Scientist: The target is the YbjN domain-containing protein from Vogesella: MKQHLLAALAGFALLAPLAQAADTLVDAGNPKALYELARGFGSAELGTSEKGNPKIKGRMEGMGYTIFFLQCENGKKCRDVQFSAGWEGYDINQAQINDWNRRKNYSKAYLDEVNDPILEMDVVMNPGISTAAFERAFNLWKLALKDFRKQVLKVED

The starting nanobody, numbered sequentially along its chain, is: QVQLQESGGGLVQPGGSLRLSCAASGSSFTINRMGWYRQAPGKQREQVATINSDGSTKYADSVKGRFTISRDNAKNTVYLQMNSLKPEDTAVYYCNAKLTEGNNIIGNSWGQGTQVTVSS

Modelled complex:
Amino acid sequence: MKQHLLAALAGFALLAPLAQAADTLVDAGNPKALYELARGFGSAELGTSEKGNPKIKGRMEGMGYTIFFLQCENGKKCRDVQFSAGWEGYDINQAQINDWNRRKNYSKAYLDEVNDPILEMDVVMNPGISTAAFERAFNLWKLALKDFRKQVLKVED
Amino acid sequence: QVQLQESGGGLVQPGGSLRLSCAASGSSFTINRMGWYRQAPGKQREQVATINSDGSTKYADSVKGRFTISRDNAKNTVYLQMNSLKPEDTAVYYCNAKLTEGNNIIGNSWGQGTQVTVSS
Repeated sequence: MKQHLLAALAGFALLAPLAQAADTLVDAGNPKALYELARGFGSAELGTSEKGNPKIKGRMEGMGYTIFFLQCENGKKCRDVQFSAGWEGYDINQAQINDWNRRKNYSKAYLDEVNDPILEMDVVMNPGISTAAFERAFNLWKLALKDFRKQVLKVED
Repeated sequence: QVQLQESGGGLVQPGGSLRLSCAASGSSFTINRMGWYRQAPGKQREQVATINSDGSTKYADSVKGRFTISRDNAKNTVYLQMNSLKPEDTAVYYCNAKLTEGNNIIGNSWGQGTQVTVSS
């Protein structure tokens, strides 16, 4: 009489492999999407340049910067972007600028028409790059800003 | 956004005088530095004179003693008095205003230019 029970056969849980999420593509033809990404790195504001193209004004590391949209068709369908920052009131010479450009990847620096230092970084985006690639561009820009402030402008953190 | 409007250019004989004006209009406000720059045909644009909101000035060596920059902060207007003009002063003169937050440039505006011609 009676019973019992039970090899608990552990049911084979089919462990489906976790599908790796595909990266979403971003491009310069959608300024609003780039603006939302910029807000993840600091404050940002979407606006329009004097040429009628989109631009994003941002802040990171206590410094202001601009993202200019490049190769646009009547202010739309822009292909690429350029990060840009500038400073006045520093006495920076061409030798310091040349030294920066020789030592640093990704960015370029120059003195504008009034001898103010400008730091720029272009990002080729057409026909689309992953969100992760664009976020990496933001991190490279952040490092360039910090290094330029410290090494060229001579301002300590 | 800031708009800049230059005036006061023209044709003058060597040794003559002109006064340039540049008025900033539109919105806003914290214009730390205004200045005059010039570009002769085939040459790069060069600084002529700048003035900060505190009144401090800087001049190109070629114009020291002959040109005087002044500013009316209440009107966001800058003036360039040009005396003892020489043929090499012939150029298009541009007004510039930089808007800043601390030393960080947050805006940079240029006027459309006014022609100054010094010839007999």

Colleague: Every structure and binding outcome here comes from computational prediction rather than measurement.

Scientist: What does T100S, in the binder's CDR3 loop, do?

Colleague: Predicted affinity is about the same, so the starting design remains the running best. Threonine rests against target E88, while serine, which lacks its methyl group, hydrogen bonds to that residue. The two contacts may be of similar value here.

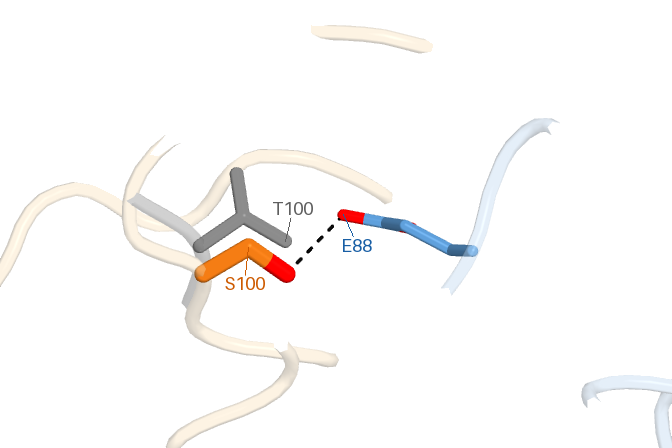
T100S beside target E88, with the old side chain gray, the new one orange and target residues blue. Only one of the repeated predictions is pictured each time, with dashes for its possible hydrogen bonds; the description keeps to bonds found in a majority of the models.

Scientist: And N104V, in the same loop?

Colleague: That design is predicted to bind far more weakly. The asparagine hydrogen bonds to the backbone of target G64 and G86 and lies against G64 and W87. With valine, no reliable binding arrangement emerges. Its branched hydrocarbon side chain cannot make those hydrogen bonds, which probably contributes.

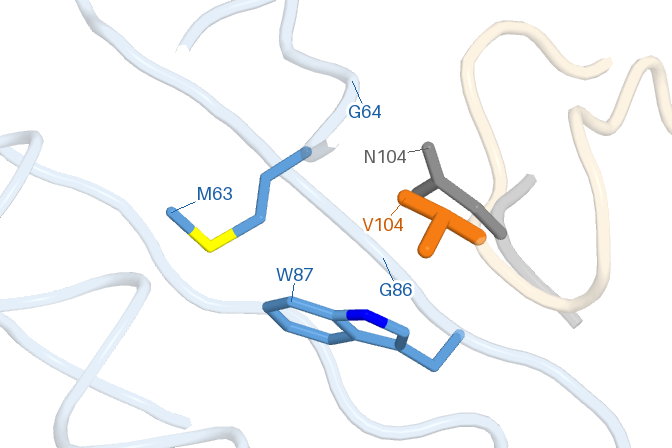
N104V with target M63, G64, G86 and W87.

Scientist: How does T100K fare?

Colleague: It ranks far lower. Threonine's contact with target E88 gives way to a complex too uncertain to interpret. Lysine could in principle pair with that glutamate, but this position may be unable to accommodate a long, charged side chain.

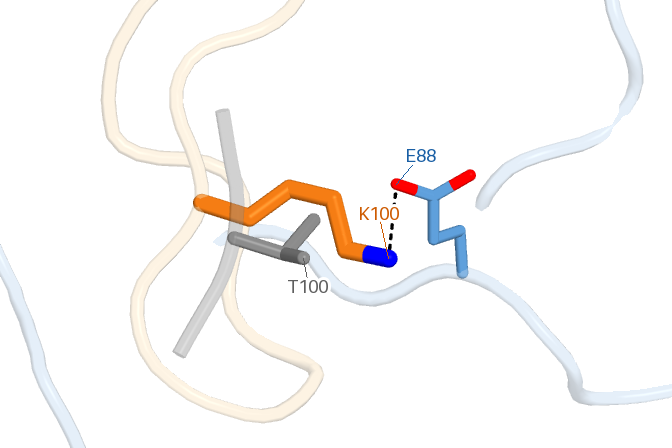
T100K beside target E88.

Scientist: What about I105N, also in CDR3?

Colleague: Predicted affinity is much lower. The isoleucine fits against target G86, W87, E88 and D116, and its backbone hydrogen bonds to the backbone of G86. The asparagine design has no dependable placement. A polar amide probably cannot replace the hydrocarbon surface supporting that backbone pairing.

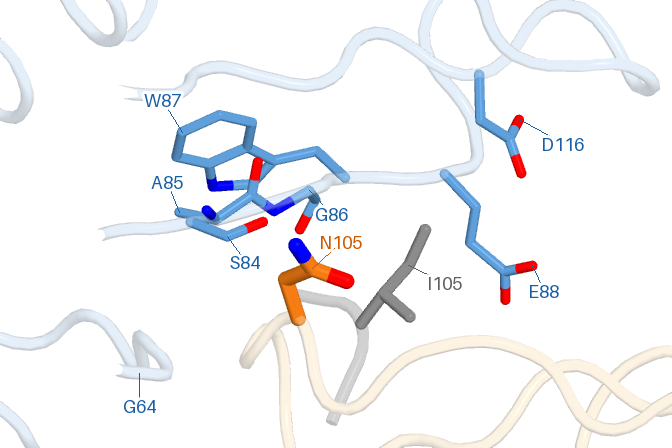
I105N laid onto the earlier design's pose, with target residues including G86, W87, E88 and D116.

Scientist: What happens with I105L?

Colleague: The modelled interaction gets weaker, though less sharply than with asparagine. Leucine matches isoleucine in size and hydrophobicity but branches farther from the backbone. The binder's placement is again uncertain, suggesting that the fit along target G86 to E88 depends on shape too.

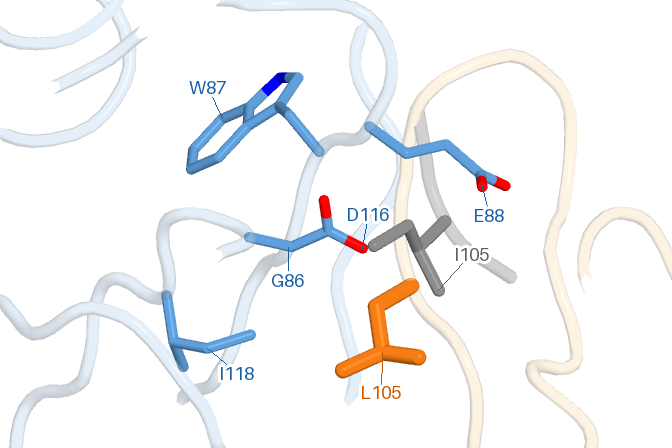
I105L with target G86, W87, E88, D116 and I118.

Scientist: And I105Y?

Colleague: This is expected to be a far weaker binder, so the starting design stays. There is no trustworthy arrangement from which to read new contacts. Tyrosine's ring may be too bulky for the space isoleucine occupies by target W87 and D116.

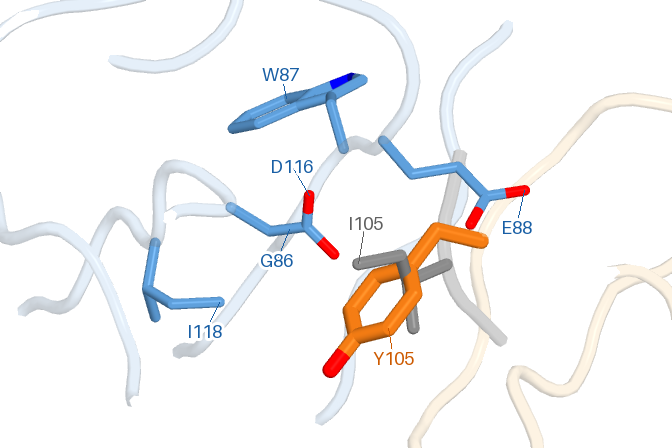
I105Y laid onto the earlier design's pose, with target G86, W87, E88, D116 and I118.

Scientist: What does N96H do, at the base of CDR3?

Colleague: It ranks higher and becomes the running best. Asparagine has no consistent target partner, whereas the histidine ring reaches target V114, which binder framework residues Y37 and W110 touch in the starting design.

The binder also shifts. Its E101 trades a salt bridge with target R59 for one with K55, its Q1 backbone hydrogen bonds to target E50, and its N104 bonds to the backbone of target Y65. Target E88 loses its contact with binder T100 and its backbone pairing with binder N103. The gain could reflect fuller coverage of V114, the rearrangement, or both.

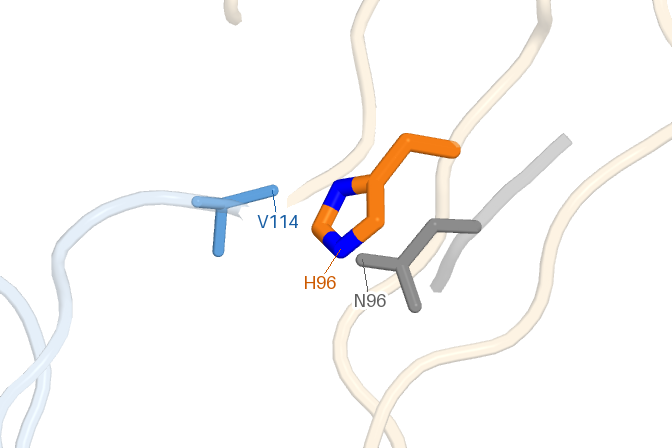
N96H beside target V114.

Scientist: With H96 in place, what about N104Q?

Colleague: Predicted affinity is lower, and the swap is dropped. Here asparagine lies against target K57, G64 and Y65 and hydrogen bonds to the backbone of G58 and Y65. Glutamine keeps the G64 and Y65 contacts and adds a bond to target T66, but loses K57 and G58. Its extra methylene may position the amide less well.

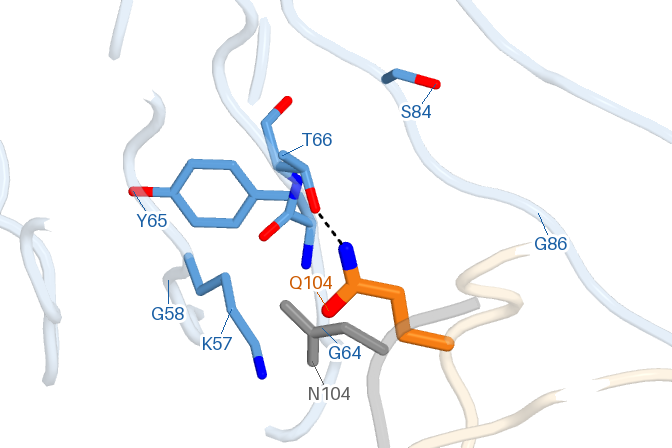
N104Q with target residues including K57, G58, G64, Y65 and T66.

Scientist: And N103D, next door?

Colleague: This design is predicted to bind more tightly, so D103 joins H96 in the running best. Asparagine only grazes target R59, while aspartate, similar in size but negatively charged, forms a salt bridge with it. That pairing plausibly explains the gain, although other contacts move too. Binder K98 now touches target E88, binder I105 touches target D116, and binder N104 exchanges a bond to the target backbone at Y65 for one at G86.

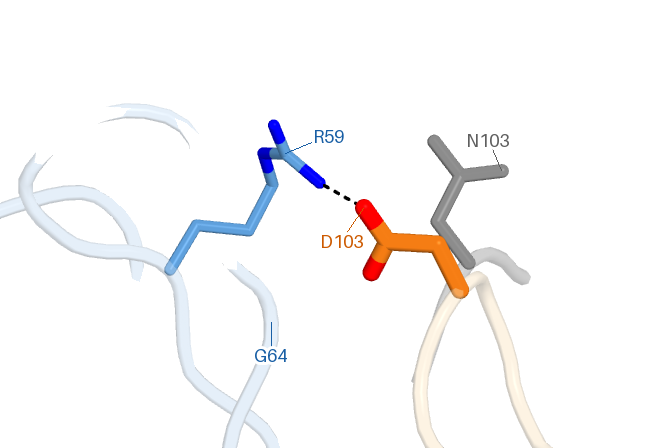
N103D with target R59 and G64.

Scientist: How does K98R, in CDR3, compare?

Colleague: It ranks lower, so lysine stays. Both residues lie against target E88 and D116 and form salt bridges with D112 and D116. Arginine even adds a bridge to E88, so the contacts alone don't explain the decline.

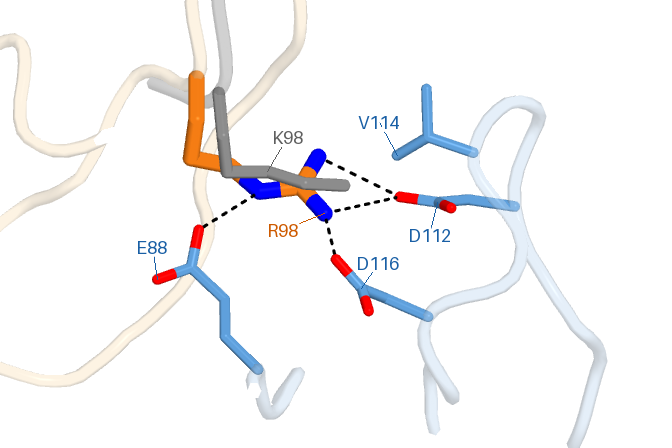
K98R with target E88, D112, V114 and D116.

Scientist: What does T100S do alongside H96 and D103?

Colleague: The modelled interaction gets stronger, and this design becomes the running best. Threonine now only brushes target E88, and serine has no persistent target contact. Binder K98 also loses touch with target E88, as does binder I105 with target D116. Those losses don't account for the gain, though a smaller side chain might let the loop settle more comfortably. A swap that is neutral in one design can help in another.

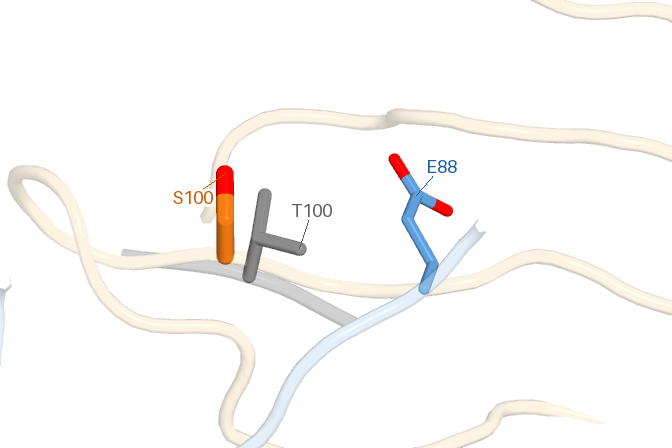
T100S beside target E88.

Scientist: And K98R with S100 present?

Colleague: Predicted affinity is far lower, and the swap is discarded. Arginine again keeps the salt bridges to target D112 and D116 and adds E88. Binder V2, D103 and I106 gain contacts with target E50, G64 and F68, respectively, while binder N32 loses its hydrogen bond to target E88. The broader charged group may disturb its neighbours, but the size of the drop isn't evident from the contacts.

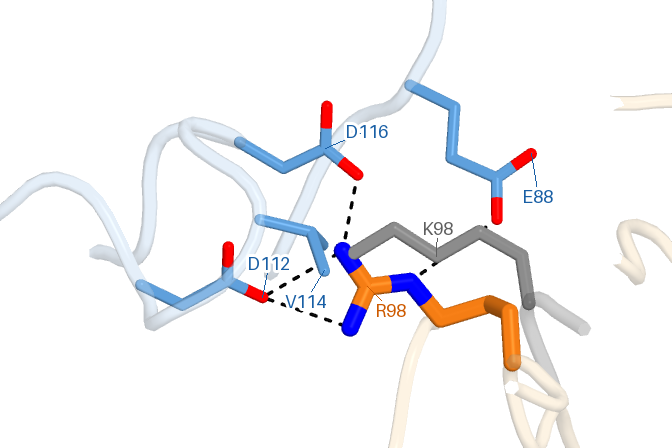
K98R among target E88, D112, V114 and D116.

Scientist: What about N104Q on this running best?

Colleague: It is expected to be a weaker binder, so asparagine stays. N104 here hydrogen bonds to target T66 and the backbone of S84 and G86. Glutamine bonds to the target's G64 backbone instead and leans on W87 in place of Y65. Binder R33, S100 and D103 gain interactions with target E88, but binder F29 leaves target E50 and binder E101 leaves target K55 and K57. The longer amide seems to require a less favorable arrangement.

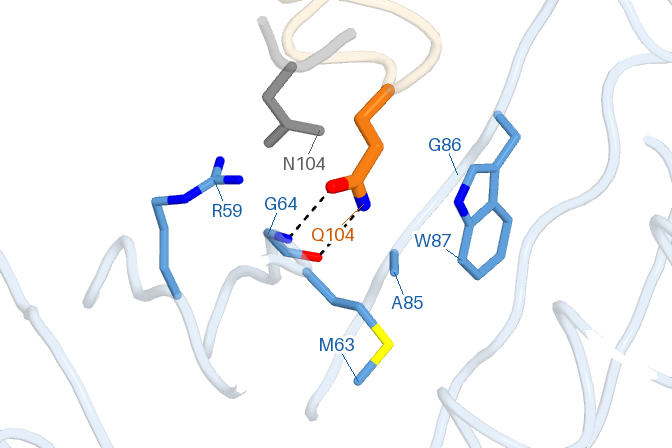
N104Q with the old binder laid onto the new pose, showing target R59, M63, G64, A85, G86 and W87.

Scientist: What happens with K98I?

Colleague: The design is predicted to bind more weakly and isn't kept. Lysine's salt bridges to target D112 and D116 disappear, and isoleucine only skims E88, V114 and D116. The binder shifts, gaining interactions with target E88 through its R33, S100 and D103, but losing its Q1 and F29 contacts with target E50 and its E101 bridge to target K55. A short hydrocarbon probably suits this acidic patch poorly.

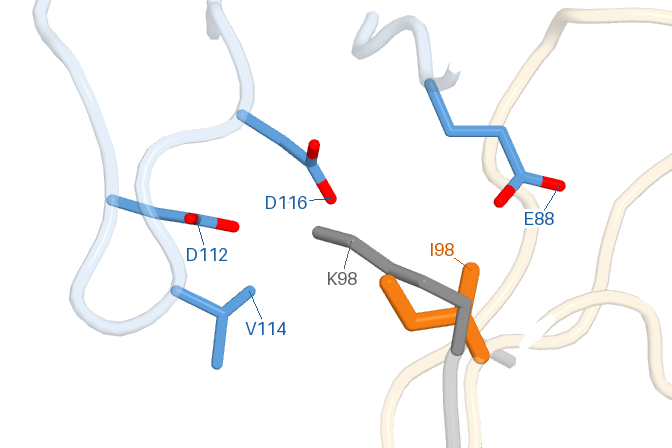
K98I with target E88, D112, V114 and D116.

Scientist: And S28L, in CDR1?

Colleague: The ranking is essentially unchanged, and the running best keeps serine. Neither residue makes a lasting contact with the target, so the added hydrophobic surface probably goes unused.

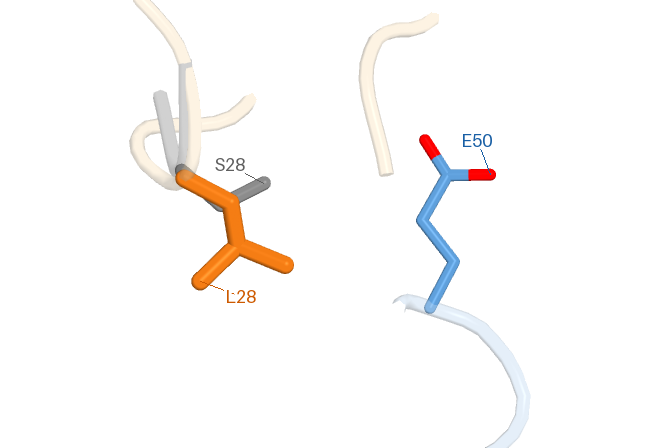
S28L with target E50.

Scientist: Which design is best overall?

Colleague: The one carrying N96H, T100S and N103D ranks far higher than the start and has a confidently predicted interface: QVQLQESGGGLVQPGGSLRLSCAASGSSFTINRMGWYRQAPGKQREQVATINSDGSTKYADSVKGRFTISRDNAKNTVYLQMNSLKPEDTAVYYCHAKLSEGDNIIGNSWGQGTQVTVSS

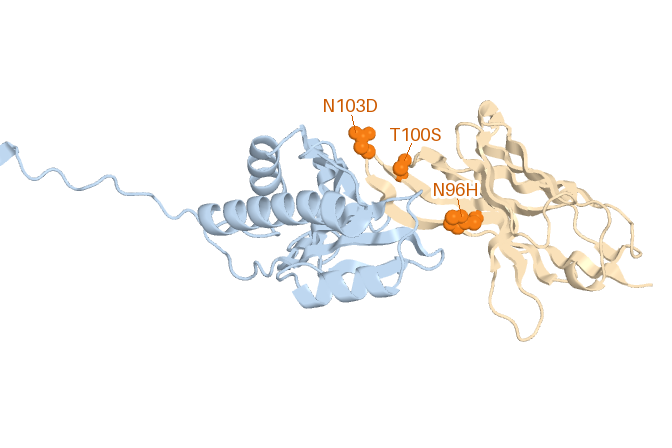
The final complex, with the target pale blue, the binder pale orange and side chains that differ from the start as orange spheres.

Scientist: What does this target want from a binder?

Colleague: The predictions favor a CDR3 fitted closely to the target's strands. Binder position 104 suits asparagine's short amide, which bonds to the target backbone, and position 105 suits isoleucine's shape against target G86 to E88.

Around them, the predictions favor matched charges: binder K98 with target D112 and D116, and binder D103 with target R59. Binder R33 and E101 also pair with target D116 and K55, respectively, though no swap tests them. Binder H96 joins the rings of Y37 and W110 around target V114, and with H96 and D103 present, serine is preferred at binder position 100.

On the binder, the predictions argue against valine or glutamine at 104; leucine, asparagine or tyrosine at 105; lysine at 100; and isoleucine or arginine at 98, even though arginine adds a salt bridge.